# Fitting a helical minibinder to a bacterial TIR domain

A surface that mixes aromatic rings with charged side chains poses an awkward chemical problem: a binder has to cover the greasy parts while leaving the polar groups either a partner or access to water. The target here, a TIR domain-containing protein from Bacteroidales, presented such a surface, with tryptophans and tyrosines lying among lysines, arginines and acids. All structures and binding effects described here were computed, and none was measured in a laboratory.

The target sequence: MALNRFYLTENSIAQRSGLCIFISHQKRDSDTAKKIADYFITSGIDVYFDEYDTKIDRTKPYSVVSAIKTGIRNSTHMLCLLSQNALDSKWIPWEVGYGYDRTTVVGLTLKEISQSVLPEYLQIVPILRGTKSLNNFISNVLKRDESTLINERKLFSAYQSQHPLDSVLNWQL

The starting binder, 72 residues long: MDDDDDFAEAAASMLRFLLFLLANAGNRGSLRSAYRAFREAFEEFFDFFDDDDDDDFFKELDKLFERLLKRQ

Backbone model:
């Protein structure tokens, strides 16, 4: 059963194997990030996600650096949640620079974010743009057909009229 | 905390991203604007360290970027 590894003890984390997505997000995006985390967990993928921002003091660069390093260390993938808050912050180039050879880095743009406003340095980061690309990513990392996952109720079709991520992600992108 | 160690680590991460950018950018015409956007974001990051050396660092980084750009 998939779970959020952030709340495990270090011994319990060390004994788990397999896919784990570190969800890198700004504190102001925590509600959105939780919806994304729950979607990964439902599909059978562990997350590393500080739901309540309990370890990061954003007024201290050391605290932010330490938290990002820990998330990357405990994960196979880092998902950079690309909200306006994230794009306004100073951290994306640093976390990509640190992470690109330590984990698999991917971005996910929220509904409010068009491609035309992305900083040009993100051109080298694979970007998931909505529910369709997110489903494709999940299918690829699990090595399982999207239709099979939908039949098992582990994934929601990007074409259905009511999708759990409708409020935060672009439909069918 | 040792401010020199934190600055050196931040500078190293910026340099790693710069090298990653140069290796993976698909278009040399947009590479300067990508560098400028990256540099501007990192300048704001360095303000948290309250480090008087950041102007000199970015002058040297600009020189390095131009040398690396010519080698492509």
């Amino acid at each position: 059963m998939a779970l959020n590894r952030f709340y495990l003890t270090e011994n319990s984390i060390a004994q788990r194997s397999g896919l784990c997505i570190f969800i890198s997000h700004q504190k102001r995006d925590s509600d959105t990030a939780k919806k994304i985390a729950d979607y990964f967990i439902t599909s059978g993928i562990d997350v590393y996600f500080d739901e309540y921002d309990t370890k990061i003091d954003r007024t201290k660069p050391y605290s932010v650096v330490s938290a990002i390093k820990t998330g990357i260390r405990n994960s196979t993938h880092m998902l950079c949640l690309l909200s306006q808050n994230a794009l306004d912050s100073k951290w994306i180039p640093w976390e990509v620079g640190y992470g690109y050879d330590r984990t698999t880095v991917v971005g996910l743009t929220l509904k409010e974010i068009s491609q035309s406003v992305l900083p040009e340095y993100l051109q080298i980061v694979p970007i998931l743009r909505g529910t369709k690309s997110l489903n494709n990513f999940i299918s690829n990392v699990l090595k399982r057909d999207e239709s099979t996952l939908i039949n098992e109720r582990k994934l929601f079709s990007a074409y259905q009229s009511q999708h759990p991520l409708d409020s935060v992600l672009n439909w069918q992108l | 905390m040792d401010d020199d160690d934190d600055f050196a680590e931040a500078a190293a991460s910026m340099l790693r991203f710069l090298l990653f950018l140069l290796a993976n950018a698909g278009n040399r015409g947009s590479l300067r604007s990508a560098y400028r956007a990256f540099r501007e974001a990192f300048e704001e990051f360095f303000d948290f360290f309250d480090d008087d050396d950041d102007d000199d660092f970015f002058k040297e980084l600009d020189k390095l970027f131009e040398r690396l750009l010519k080698r492509q």

The binder met the target with two helices. On helix 1, F17, F20 and L21 gathered around target I124, while E9 and R16 formed salt bridges with target K69 and D101, respectively. Helix 2 ran from target E120 and Y121 past W94 to P61. In each round, a script mutated the best design so far, called the parent sequence.

## The aromatic faces of the two helices

Round 1 tried N24S/S30Q/F42I, and the predicted consequence for complex formation was a loss. In the parent, binder N24 lay against target I124, binder S30 grazed target E120 and Q123, and binder F42 rested on target W94. The variant could not be placed reliably on the target, and the loss could not be assigned to any one mutation.

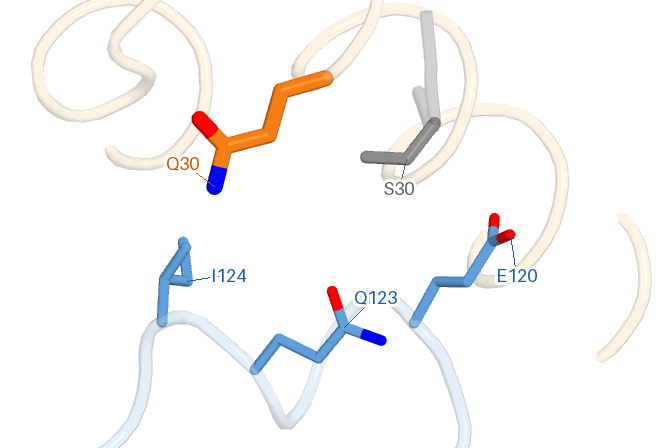
S30Q beside target E120, Q123 and I124, with the old side chain in gray, the new one in orange and target residues in blue. Each close-up shows one of several predicted models, with close polar atoms joined by dashes; the text counts only contacts that most of the models share.

Round 2 tried F17Y, which placed above the parent in predicted binding. On helix 1, the phenylalanine had touched target P93, V96, G97, Y121 and I124. Tyrosine exchanged the P93 contact for Y100 and added a hydrogen bond to the backbone of target Y121. Binder L21 and A25 also reached target Q123, although binder R16 and F45 lost their packing on target Y100 and W91, respectively. Tyrosine probably suited this spot because it kept the ring while offering a hydroxyl to a polar backbone group. F17Y was carried forward.

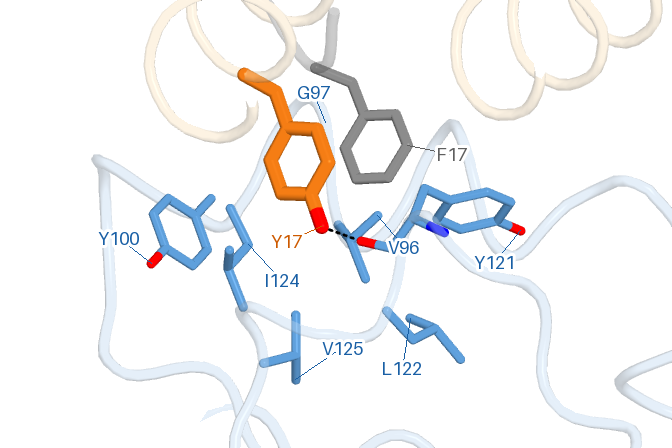
F17Y among target V96, G97, Y100, Y121 and I124.

In round 3, D3R/A37R/F38W made the binder stick far less tightly in the model. Binder D3 on helix 1 had touched target Y62, while on helix 2, A37 lay on target Y121 and F38 on target P93 and V96. No dependable bound arrangement emerged. The larger side chains may have crowded helix 2, but the charge reversal at position 3 could also have contributed.

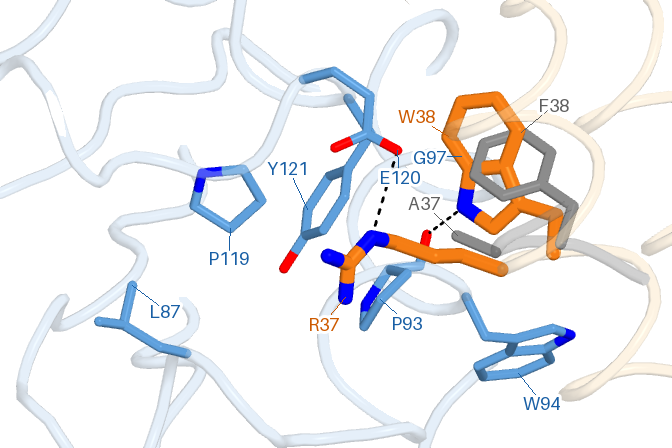
A37R and F38W near target P93, W94, E120 and Y121.

Round 4 compared D3A/Y17M/F45I with the parent, and its computed binding was much worse. The mutations removed binder D3 from beside target Y62, the hydrogen-bonding ring of binder Y17, and the ring of binder F45 that covered target P61, Y62 and W94. Lost aromatic packing was a plausible cause, though there was no trustworthy complex in which to check it.

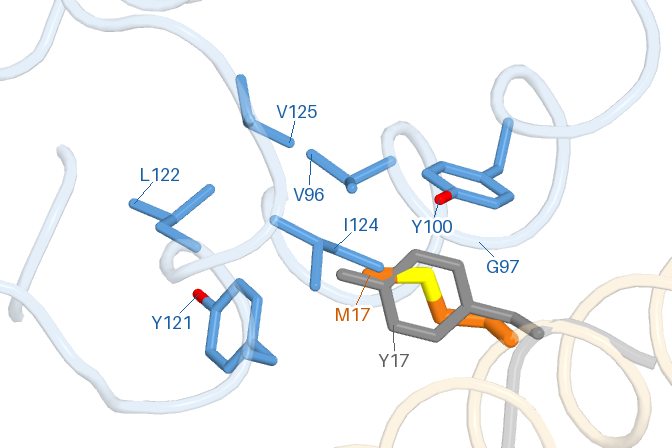
Y17M with target V96, G97, Y100, Y121 and I124.

## Along helix 2 and out to helix 3

Round 5 introduced A41L, with a predicted loss in binding. Binder A41 had sat against target W94, and leucine reached target W91 as well. Elsewhere, binder A37 gained target P93 and binder F45 gained target V65, but binder Y17 and A37 both stopped packing against target Y121. The extra bulk seemed to shift the binder, buying local contact at the expense of packing farther along.

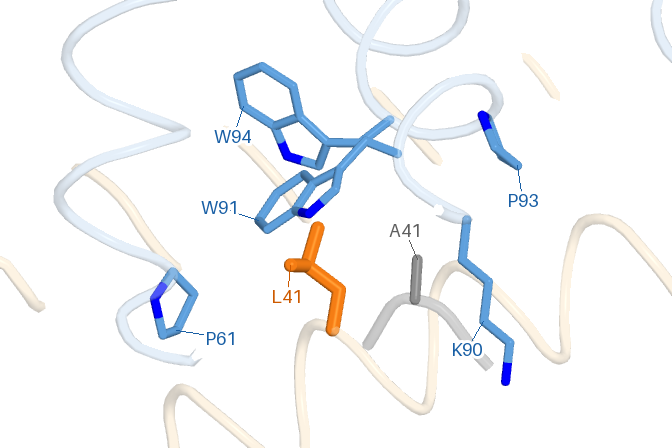
A41L beside target K90, W91, P93 and W94.

Round 6 tried F57I, which came out about level with the parent in predicted binding. This binder position lay on helix 3, and neither side chain made lasting contact with the target, which probably explained the indifference. The mutation was not kept.

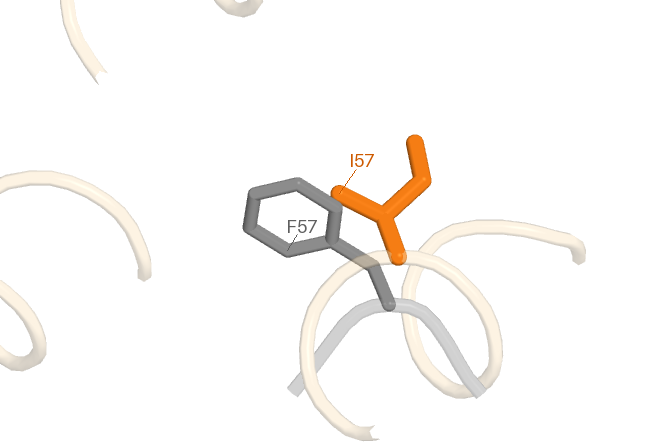
F57I, with no target residue near enough to be drawn.

In round 7, S33D was predicted to loosen the binder's hold. The serine on helix 2 had only brushed target E120, and aspartate found no stable partner. Binder A41 also lost target W94, while binder F45 gained target V65. Repulsion between the new carboxylate and target E120 was a reasonable explanation.

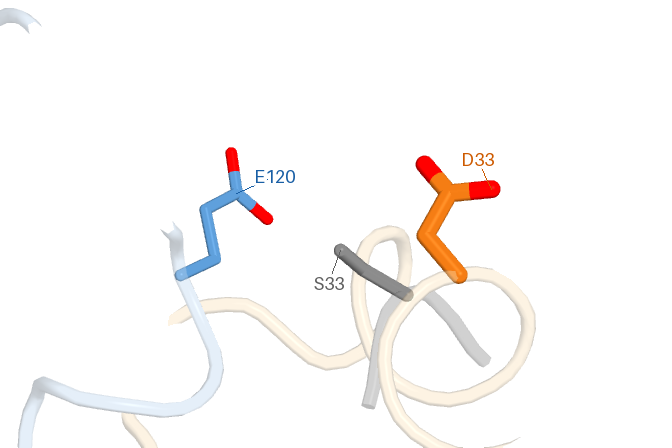
S33D next to target E120.

## Around target P93 and Y121

Round 8 set M14L/F38I against the parent, and its modelled binding was better. On helix 1, M14 had touched target W94, whereas leucine touched both P93 and W94. On helix 2, replacing F38 with isoleucine moved that position's contact from target P93 and V96 to Y121. Binder A34 and F48 gained packing on target E120 and W91, respectively, and the backbone of binder A41 formed a hydrogen bond with target W94. The branched side chains may have let the helices settle more snugly, but neither was tested alone. Both joined F17Y in the parent sequence.

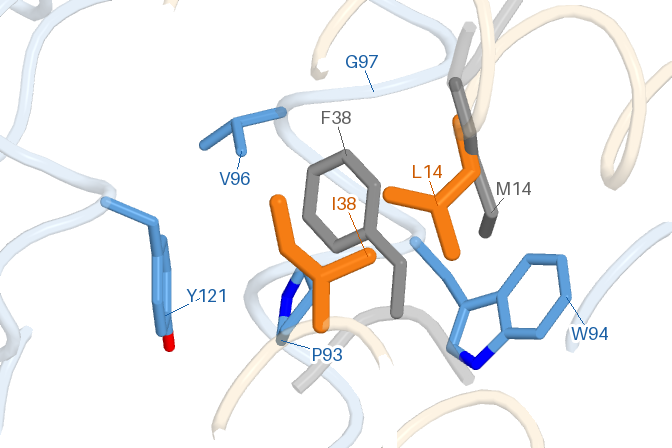
F38I and M14L with target P93, W94, V96 and Y121.

Round 9 tried A34I, and the computed effect on binding was a loss. Like alanine, isoleucine at this helix 2 position touched target E120 and Y121. However, packing disappeared between binder Y17 and target V125, binder F20 and target D101, and binder S30 and target E120. The larger residue apparently acted as a wedge, without finding new partners.

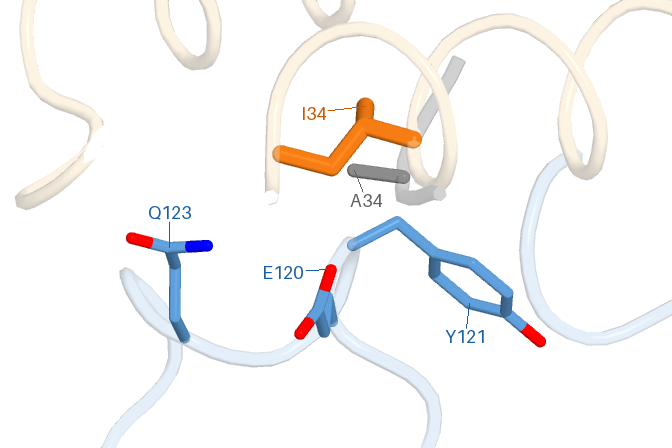
A34I beside target E120, Y121 and Q123.

## Small side chains facing target Q123, W94 and I124

Round 10 tested S30N, which fell far below the parent in predicted binding. Near the start of helix 2, binder S30 had nestled against target E120 and hydrogen-bonded to target Q123. The variant yielded no convincing bound structure. Asparagine is also polar, but its longer reach may have been incompatible with the geometry that serine satisfied.

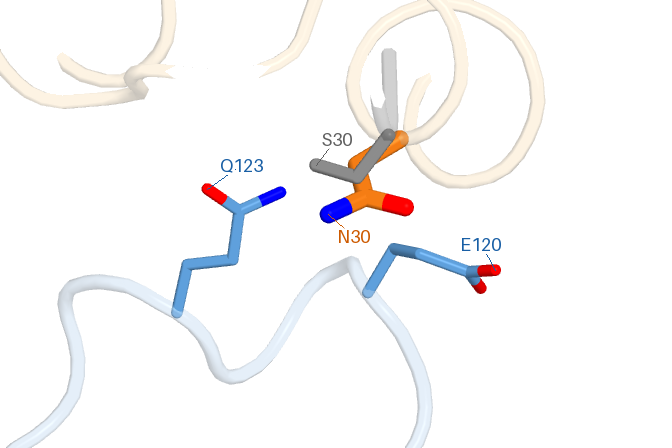
S30N with target E120 and Q123.

In round 11, S30H was expected to make the binder stick much less tightly. Histidine replaced the same serine beside target E120 and Q123, and the binder's placement was again uncertain. Together, the two substitutions suggested that this position needed small size as well as the ability to hydrogen-bond.

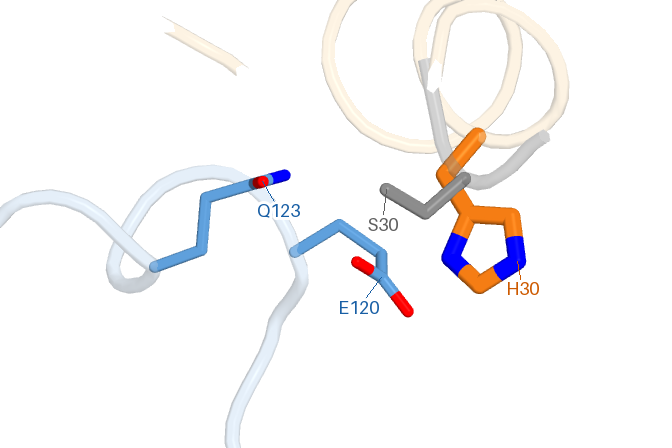
S30H with target E120 and Q123.

Round 12 weighed A41G against the parent, and its predicted binding was far worse. Binder A41 had packed against target P93 and W94, with a backbone hydrogen bond to W94. The new contacts could not be established, but glycine lacks alanine's methyl group and tends to destabilize helices. Given the earlier leucine result, alanine appeared to fill this space without overfilling it.

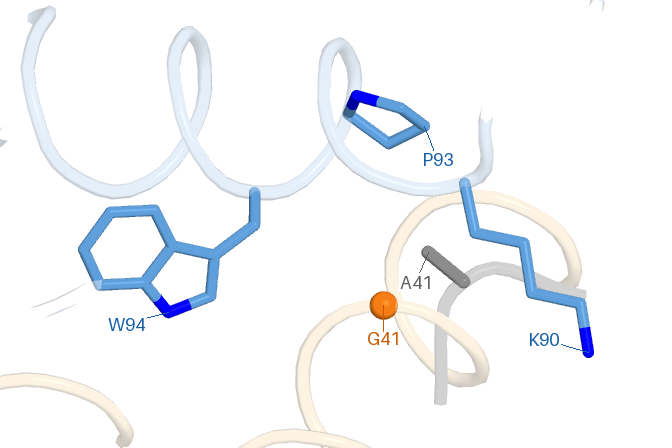
A41G near target K90, P93 and W94.

Round 13 introduced N24W, with a large predicted loss in complex formation. Binder N24, at the end of helix 1, had made only glancing contact with target I124, and the variant had no reliable binding mode. That faint contact did not explain so large an effect, although the bulky indole may simply have lacked room.

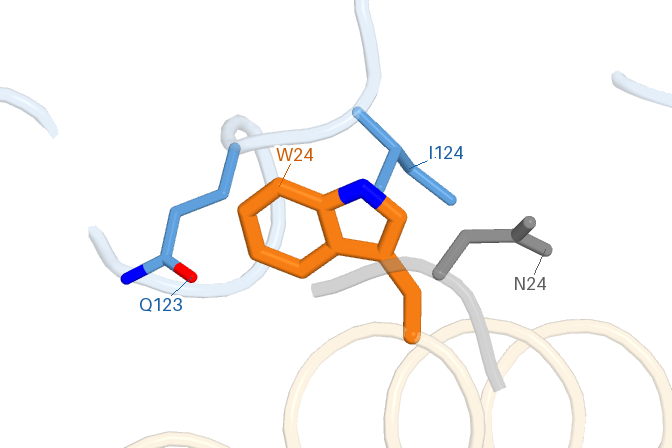
N24W beside target Q123 and I124.

## The flanks of target W94

Round 14 tried D5E/A10L/F20V, all on helix 1, and predicted binding rose above the parent's. Binder A10 had touched target V65 and W94, and leucine kept both while extending to K69 and Y98. Binder F20 had lain on target Y100 and D101, whereas valine lay on Y100 and I124, a more hydrophobic pairing. Neither acid at binder position 5 held a steady contact.

Binder D6 also gained packing on target K69, and binder F45 on target V65 and W91. Binder Y17 lost target V125, and the backbone hydrogen bond from binder A41 disappeared. Better nonpolar fit at positions 10 and 20 was a likely reason for the gain, though their contributions were not separated. All three mutations were kept.

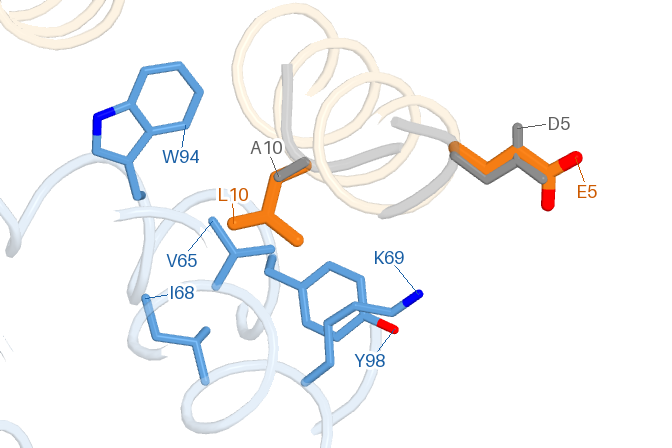
A10L and D5E with target V65, K69, W94 and Y98.

In round 15, A34I/F42L made the modelled binder stick far less tightly. Binder position 34 kept target E120 but lost Y121, while leucine at 42 still touched target W94, as phenylalanine had. Binder S33 gained a hydrogen bond to target E120, yet target Q123 lost its packing with binder L21 and A25 and its hydrogen bond to the backbone of binder G26. This fitted the wedge proposed in round 9, although the share due to F42L remained unknown.

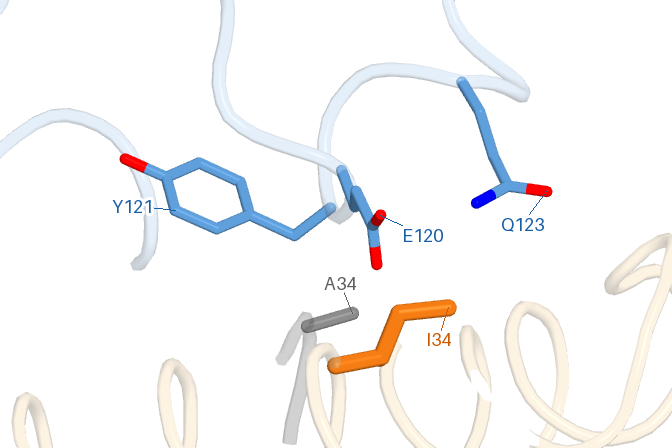
A34I with target E120, Y121 and Q123.

## What this surface wanted

The best design came from round 14 and carried D5E/A10L/M14L/F17Y/F20V/F38I. Its predicted binding was far better than the starting binder's, and its interface was modelled with confidence.

The final sequence: MDDDEDFAELAASLLRYLLVLLANAGNRGSLRSAYRAIREAFEEFFDFFDDDDDDDFFKELDKLFERLLKRQ

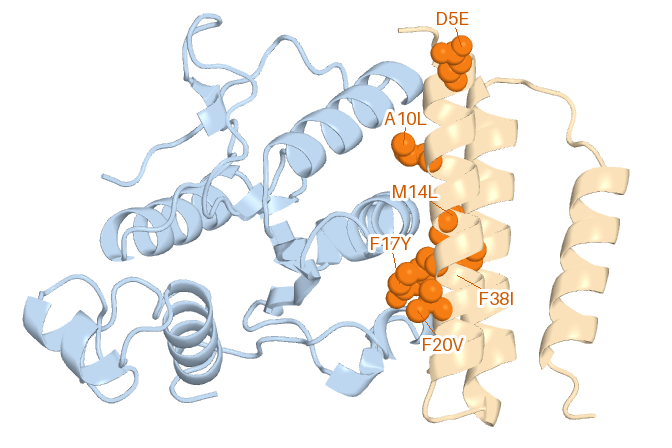
The whole final complex, with the target in pale blue, the binder in pale orange and side chains that differ from the start as orange spheres.

On binder helix 1, the predictions favored tyrosine at 17, packed among target V96, Y100 and I124 and hydrogen-bonded to the backbone of target Y121. In combination, they also favored branched hydrophobic residues: leucines at 10 and 14 around target W94, valine at 20 by target I124 and, on helix 2, isoleucine at 38 against target Y121. Binder F42, F45, F48 and F49 remained over the patch running from target W94 to P61, while binder D6, E9, R16 and E40 supplied salt bridges whose value was not tested.

Where helix 2 lay close to the target, the predictions favored small residues: serine at 30 for target Q123, and alanine at 34 and 41. They argued against added bulk at those positions, glycine at 41, tryptophan at 24, and an acid at 33 beside target E120.